Researcher: How does an antibody grip a surface where acidic, basic and hydrophobic side chains lie close together? Covering the hydrophobic groups risks stripping water from the charges, which then need partners. That is the problem at this site on the barrier-to-autointegration factor-like protein of Mercenaria mercenaria.

The target sequence is: MPSKKVKKFASEPVGNKHVSEVGGIGEKFGKQLEEEDYEYAKDLLIEFMRLGETERRFKRFLGKLLPRANTKHIQDCYESVAGWCDNYPKEKYLLLYPKHESEE

The starting antibody Fv is: VH: EVQLVESGGGLVQPGRSLRLSCAASGFVLRYYLMHWVRQVPGKGLEWVSGINPISGSTGYVKSVKGRFTISRDNAKNSLYLQMNSLRAEDTALYYCVKQMITSSSPHGLESWGQGTLVTVSS VL: DIQMTQSPSTLSASVGDRVTITCRASQSISNRLAWYQQKPGKAPKFLIYKAKKLHRGTPSRFSGSGDGTEFSLTISSLQPDDFATYYCLEYVHLPLTFGQGTKVEIK

Modeller: All the structures and binding effects here are computed, and confirming them would take experiments. HC and LC mark the antibody's heavy and light chains, each numbered sequentially, and residues without a chain label belong to the target. Each round modifies the template, meaning the best design so far.

Researcher: LC V92, in CDR-L3, has no lasting contact with the target. Does binding survive LC V92Y intact?

Modeller: Yes, predicted binding is about the same. The tyrosine finds no steady partner either, which probably explains the tie. The starting design remains the template.

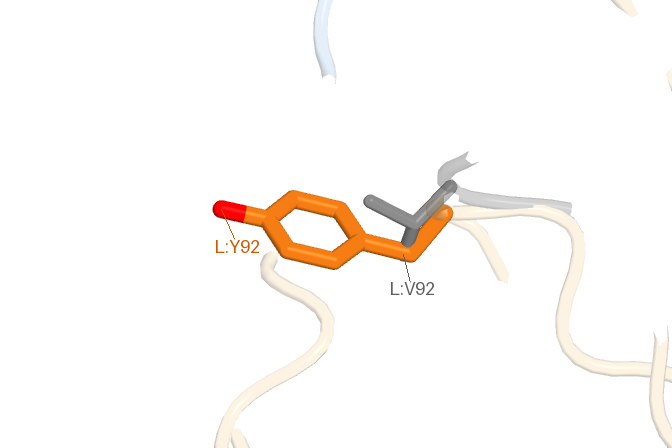
LC V92Y is overlaid on the new pose, with the old side chain gray and the new orange, and no target residue (blue in other close-ups) near enough to draw. These views use one predicted model apiece and draw its polar contacts as dashes; the text counts only contacts that most of the models share.

Researcher: In CDR-H1, HC V28 and HC Y32 rest against R50, the valine adding a backbone-to-backbone hydrogen bond. In CDR-L2, LC R56 meets K64. With HC V28S, HC Y32D and LC R56M, is binding tighter, looser or the same?

Modeller: Looser, by prediction. No reliable pose emerges, so the new contacts are unknown. Shrinking two side chains around R50 may cost packing that an added negative charge cannot repay.

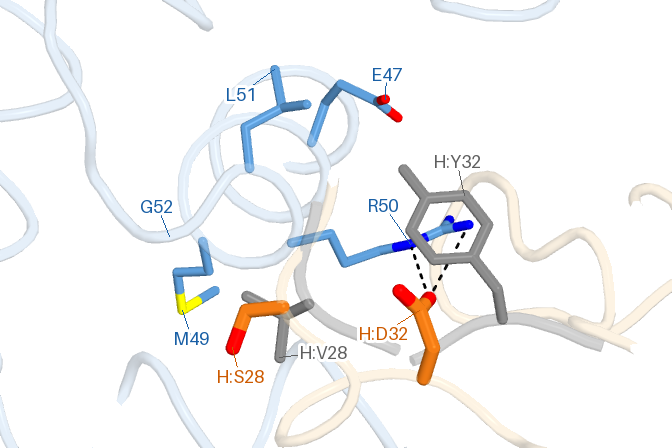
HC V28S and HC Y32D appear with target E47, M49 and R50.

Researcher: Also in CDR-H1, HC G26 grazes L51 and R57, HC F27 grazes R50 and R57, and HC Y31 lies against M49, R50 and L96. How would HC G26I, HC F27L and HC Y31I fare?

Modeller: Likely worse than the template. The binder's placement is uncertain, but losing two aromatic rings and a flexible glycine could reshape the loop.

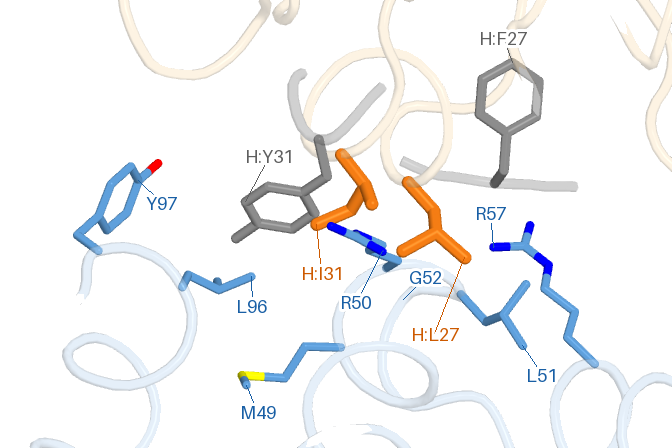
HC Y31I and HC F27L are laid onto the earlier pose beside target M49, R50, R57 and L96.

Researcher: Would you expect HC G26L, HC F27W and HC V28P, in that same stretch beside R50, L51 and R57, to destabilise the complex?

Modeller: Yes, it is likely destabilised, and no dependable arrangement is found. Proline lacks an amide hydrogen and restricts the backbone, so it might disrupt the bond to R50, though either neighbouring substitution could contribute.

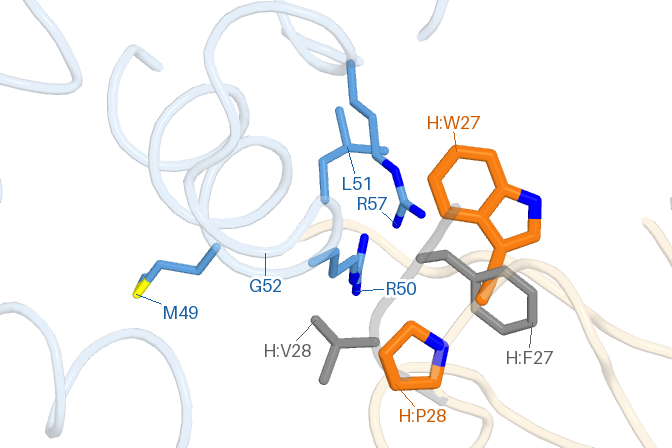
HC V28P and HC F27W are shown with target R50, L51 and R57.

Researcher: In CDR-H3, HC I101 presses on R50 and HC S104 brushes it, while LC R56 meets K64. A variant with HC I101W, HC S104E and LC R56D binds about as well as the template: true or false?

Modeller: False; it is predicted to bind worse, with its contacts unresolved. The shift toward negative charge may suit the site's acidic residues poorly, and tryptophan may be too bulky.

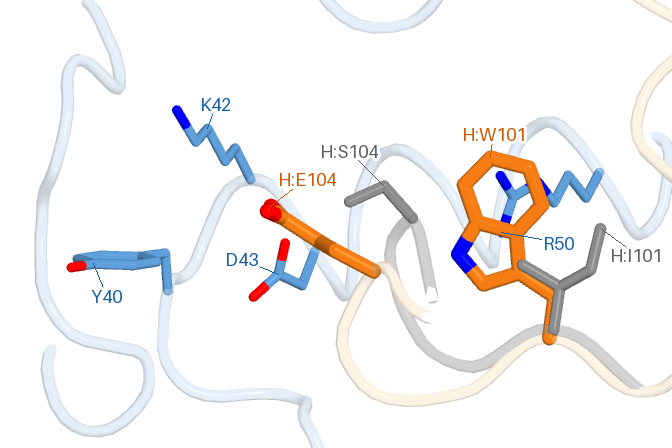
HC I101W and HC S104E are laid onto the earlier pose near target K42, D43 and R50.

Researcher: HC G26 skims L51 and R57, HC V28 holds R50, and HC I54 in CDR-H2 leans on Y97. Is combining HC G26H, HC V28M and HC I54R favourable?

Modeller: No, it is modelled as unfavourable. Without a trustworthy pose, I can only suggest that the larger side chains fit poorly, or that arginine is costly to bury beside Y97.

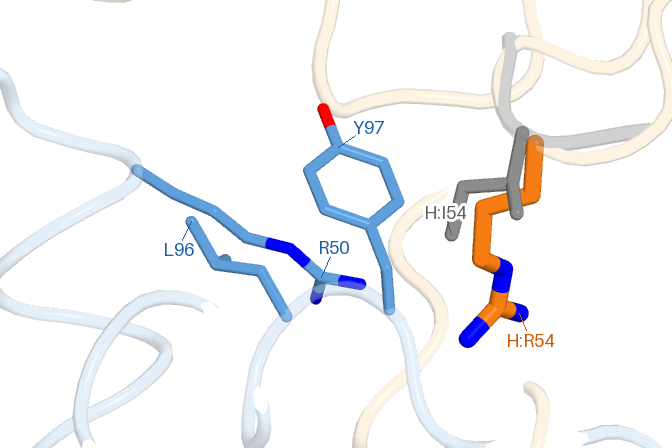
HC I54R appears with target R50, L96 and Y97.

Researcher: HC T102 in CDR-H3 contacts D37 and Y38, HC Y31 covers M49, R50 and L96, and HC I54 meets Y97. Does binding survive HC Y31I, HC I54P and HC T102V intact?

Modeller: No, it is expected to weaken, and the geometry is unclear. Losing a ring, constraining CDR-H2 and removing a hydroxyl near D37 are all possible costs.

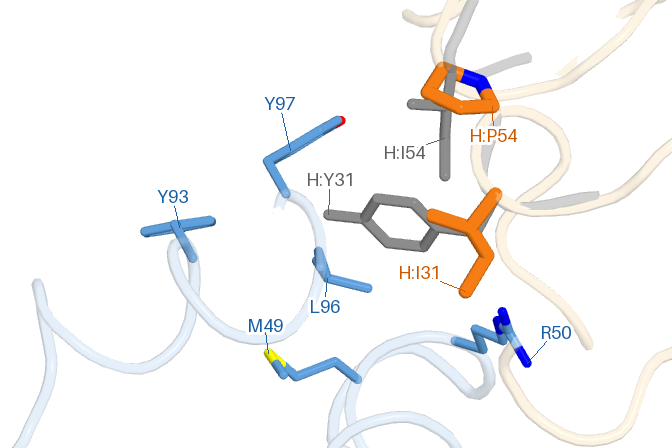
HC Y31I and HC I54P are laid onto the earlier pose beside target M49, R50, L96 and Y97.

Researcher: LC K53, in CDR-L2, only brushes E35 and E36. What is the verdict on LC K53Y alone: tighter, looser or the same?

Modeller: Looser in the prediction, with no convincing pose. Lysine can attract those glutamates without close contact, and a neutral ring would forfeit that attraction.

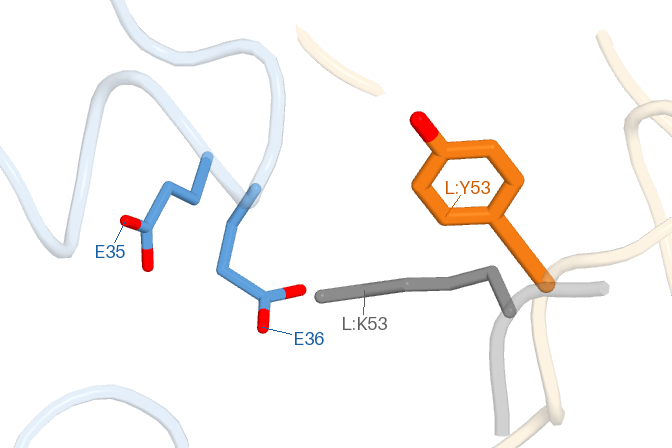
LC K53Y is shown with target E35 and E36.

Researcher: HC Y31 and HC Y32 both touch R50, and HC S103 in CDR-H3 hydrogen-bonds to D43. Were the binder to carry HC Y31F, HC Y32R and HC S103E, how would it fare?

Modeller: Likely worse than the template. The new contacts cannot be assigned, but arginine beside R50 and glutamate beside D43 would each bring like charges together.

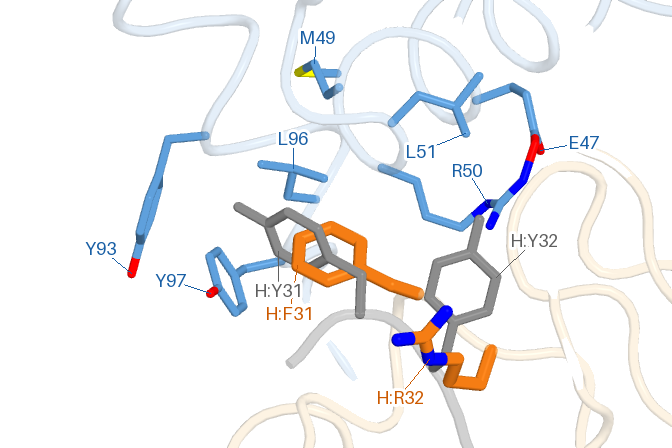
HC Y31F and HC Y32R appear with target E47, M49, R50 and L96.

Researcher: HC Y31 still covers M49, R50 and L96, HC I54 meets Y97, and LC K53 skirts E35 and E36. Would HC Y31M, HC I54L and LC K53R destabilise the complex?

Modeller: Yes, it is likely destabilised, and the binder cannot be placed reliably. These substitutions preserve charge and broadly preserve hydrophobic character, so shape may matter. The template is still the starting design.

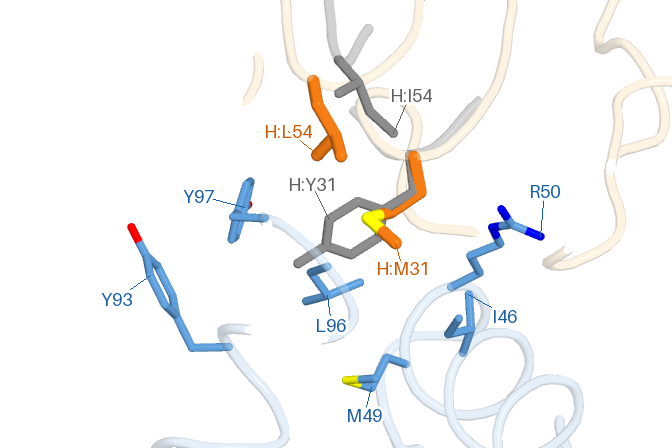
HC Y31M and HC I54L are shown with target M49, R50, L96 and Y97.

Researcher: HC N52, in CDR-H2, has no steady partner on the target. HC N52E and the template bind about equally: true or false?

Modeller: False; the variant is predicted to bind far better and becomes the template. The glutamate makes no persistent contact either, so the contacts do not explain this gain.

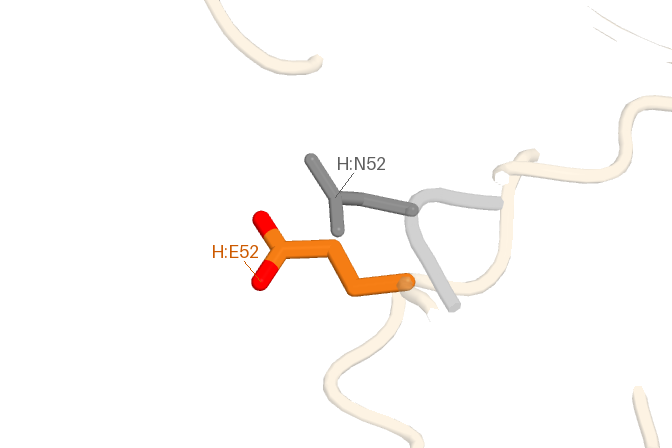
HC N52E is shown with no target residue close enough to draw.

Researcher: LC V92, LC H93 and LC L94, all in CDR-L3, lack steady target contacts. Are LC V92Y, LC H93K and LC L94Y favourable together?

Modeller: No, the computed effect is unfavourable. None of the new residues engages the target, and a backbone hydrogen bond from HC S103 to R50 disappears, suggesting an indirect effect on CDR-H3.

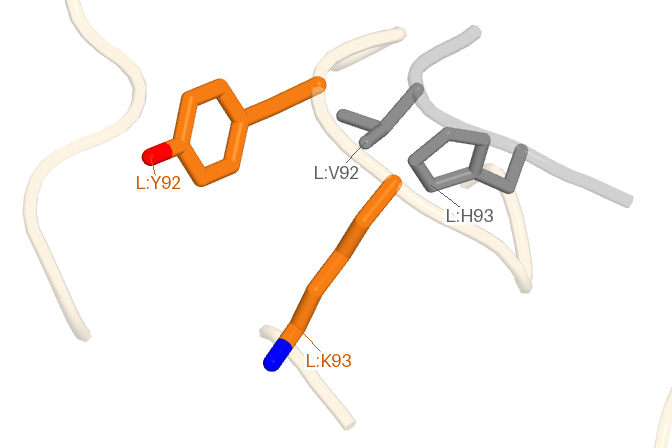
LC V92Y and LC H93K appear with no target residue in drawing range.

Researcher: HC I101 rests on R50, HC S104 grazes it, and LC L94 has no target partner. Does binding survive HC I101F, HC S104T and LC L94Y intact?

Modeller: No, predicted binding weakens. HC F101 touches R50 and P98, while HC T104 meets Y97 and P98 and bonds backbone to backbone with K99. LC Y94 stays unengaged. The pose shifts, however, removing the packing of HC V28 on R50, HC T102 on Y38 and LC R56 on K64. Those losses may outweigh the gains.

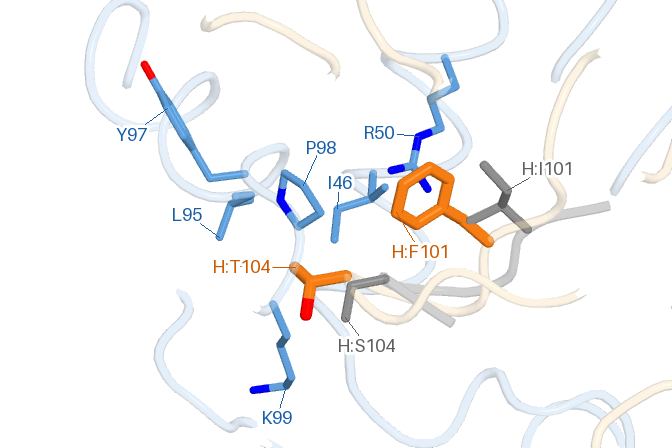
HC S104T and HC I101F are shown with target R50, Y97, P98 and K99.

Researcher: Take LC L94Y alone, replacing that unengaged leucine. Tighter, looser or the same?

Modeller: Looser, as modelled. The tyrosine gains no stable contact, leaving the cause unclear, but it may have contributed to the previous two setbacks.

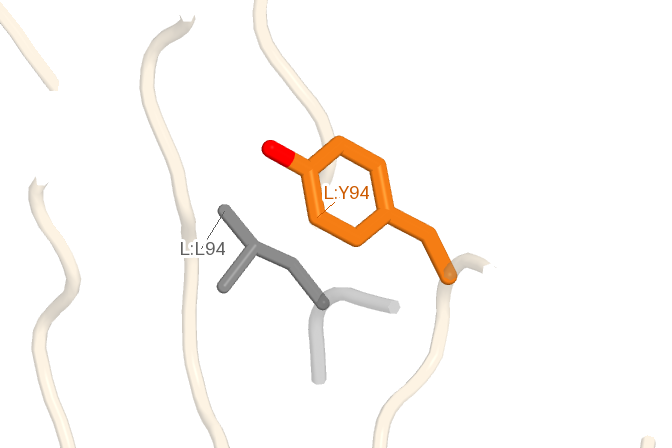
LC L94Y appears with no target residue near enough to show.

Researcher: HC Y32 and HC I101 both lie against R50, while LC H55 in CDR-L2 has no regular contact. How would HC Y32Q, HC I101F and LC H55K fare?

Modeller: Likely better, and all three enter the template. HC Q32 keeps the R50 contact, HC F101 meets R50 and P98 and makes a backbone hydrogen bond to R50, and LC K55 stays unengaged. As the pose shifts, HC Y31 reaches Y93, HC P53 reaches P98 and HC E52 hydrogen-bonds to H100, though HC S103 loses its backbone bond to R50. The broader interface probably helps, but no single substitution can take the credit.

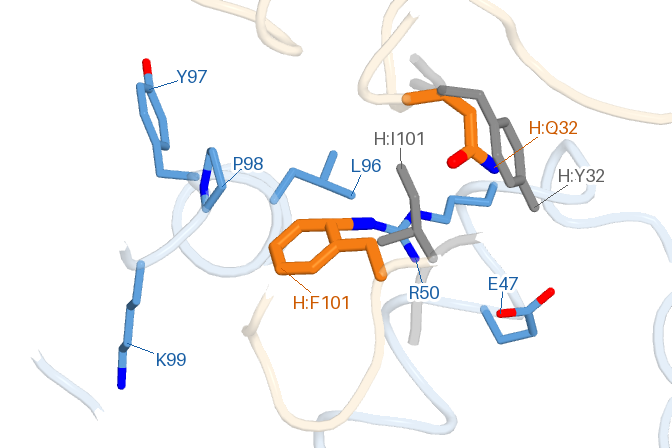
HC I101F and HC Y32Q appear with target E47, R50, L96 and P98.

Researcher: HC Y31 now covers M49, R50, Y93 and L96, with a backbone bond to R50. LC R32 in CDR-L1 grazes E103, and LC R56 touches E36 and hydrogen-bonds to the K64 backbone. Would HC Y31L, LC R32K and LC R56Y destabilise the complex?

Modeller: Yes, the predicted loss is large. HC L31 keeps the other contacts but loses Y93, LC K32 has no steady partner, and LC Y56 merely brushes E36. The original tyrosine's reach and the bond to K64 may both matter.

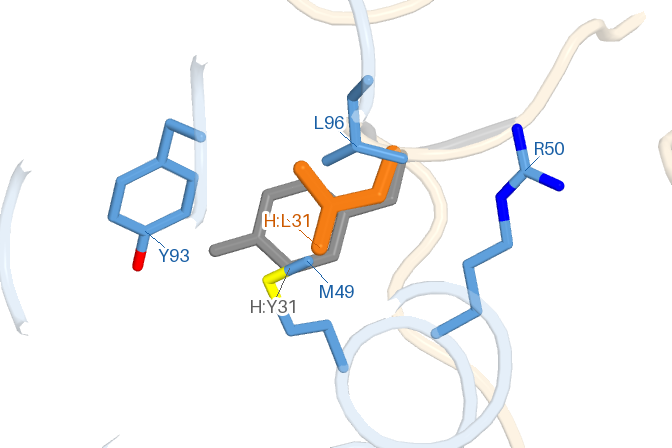
HC Y31L is shown with target M49, R50, Y93 and L96.

Researcher: HC H107 in CDR-H3 bonds to D37 in the starting design but now lacks a steady contact, as do LC V92 and LC L94. HC H107L, LC V92Y and LC L94Y leave binding about equal: true or false?

Modeller: False; predicted binding is far better, and this becomes the template. HC L107 settles against D37, LC Y92 against E101 and LC Y94 against H100. HC E52 and HC P106 also pack against H100. HC F101 trades packing on R50 for I46, and HC Y31 loses its backbone bond to R50. Neither tyrosine helps alone in earlier templates, so their usefulness probably depends on HC L107, the previously shifted pose, or both.

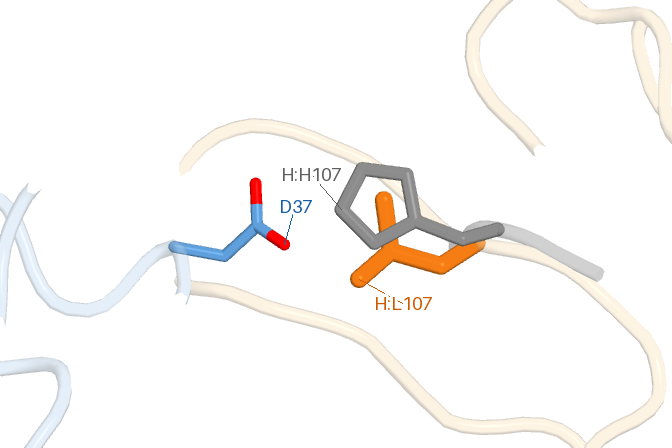
HC H107L appears with target D37.

Researcher: HC S105 in CDR-H3 skims K99, framework residue LC Y49 touches and hydrogen-bonds to D37, and LC R56 bonds to the K64 backbone. Are HC S105A, LC Y49F and LC R56H favourable?

Modeller: No, they are predicted to be unfavourable. HC A105 still skims K99, LC F49 touches D37 but lacks the hydroxyl to bond with it, and LC H56 only grazes E36 and K64. The two missing hydrogen bonds are a plausible cause.

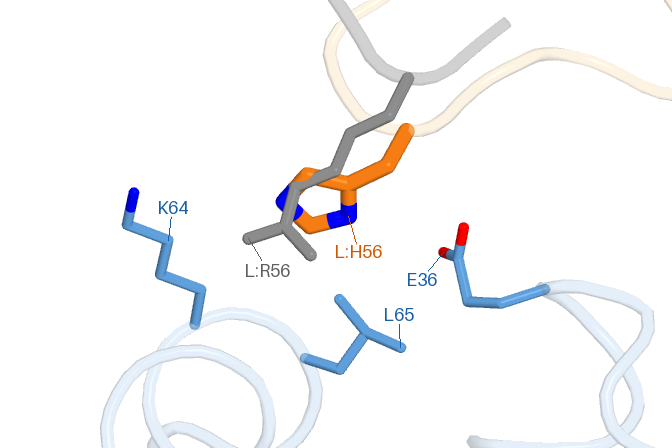
LC R56H is shown with target E36, K64 and L65.

Researcher: Which design is best overall?

Modeller: The one carrying HC Y32Q, HC N52E, HC I101F, HC H107L, LC H55K, LC V92Y and LC L94Y. It has a confidently modelled interface and is predicted to bind far better than the start.

Its sequence is: VH: EVQLVESGGGLVQPGRSLRLSCAASGFVLRYQLMHWVRQVPGKGLEWVSGIEPISGSTGYVKSVKGRFTISRDNAKNSLYLQMNSLRAEDTALYYCVKQMFTSSSPLGLESWGQGTLVTVSS VL: DIQMTQSPSTLSASVGDRVTITCRASQSISNRLAWYQQKPGKAPKFLIYKAKKLKRGTPSRFSGSGDGTEFSLTISSLQPDDFATYYCLEYYHYPLTFGQGTKVEIK

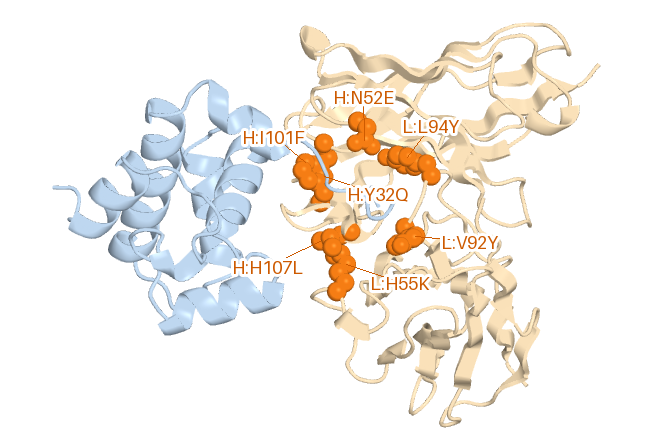
The whole final complex shows the target in pale blue and the binder in pale orange, with side chains that differ from the start as orange spheres.

Researcher: What does this target want from a binder?

Modeller: The predictions favour aromatic rings at HC 31 and HC 101 over the patch formed by I46, M49, Y93, L96 and P98, supported by hydrophobic HC L33, HC P53 and HC I54. R50 takes a backbone bond from HC V28 and a neutral hydrogen-bonding partner in HC Q32. Glutamate at HC 52, the only substitution shown to help alone, ends up bonded to H100. Tyrosines at LC 92 and LC 94 cover E101 and H100, but only in a suitable background.

The acidic residues are best matched by positive charges and hydroxyls: LC K50, LC K53 and LC Y49 at D37, HC S103 at D43, and LC R32 at E101. LC R56 supplies a long hydrogen-bond donor to the K64 backbone.

The predictions argue against tyrosine at LC 53. They also disfavour replacing HC Y31, HC I54 or LC R56, remodelling HC 26 to 28, or putting a charge at HC 32, although those warnings rest on combined substitutions.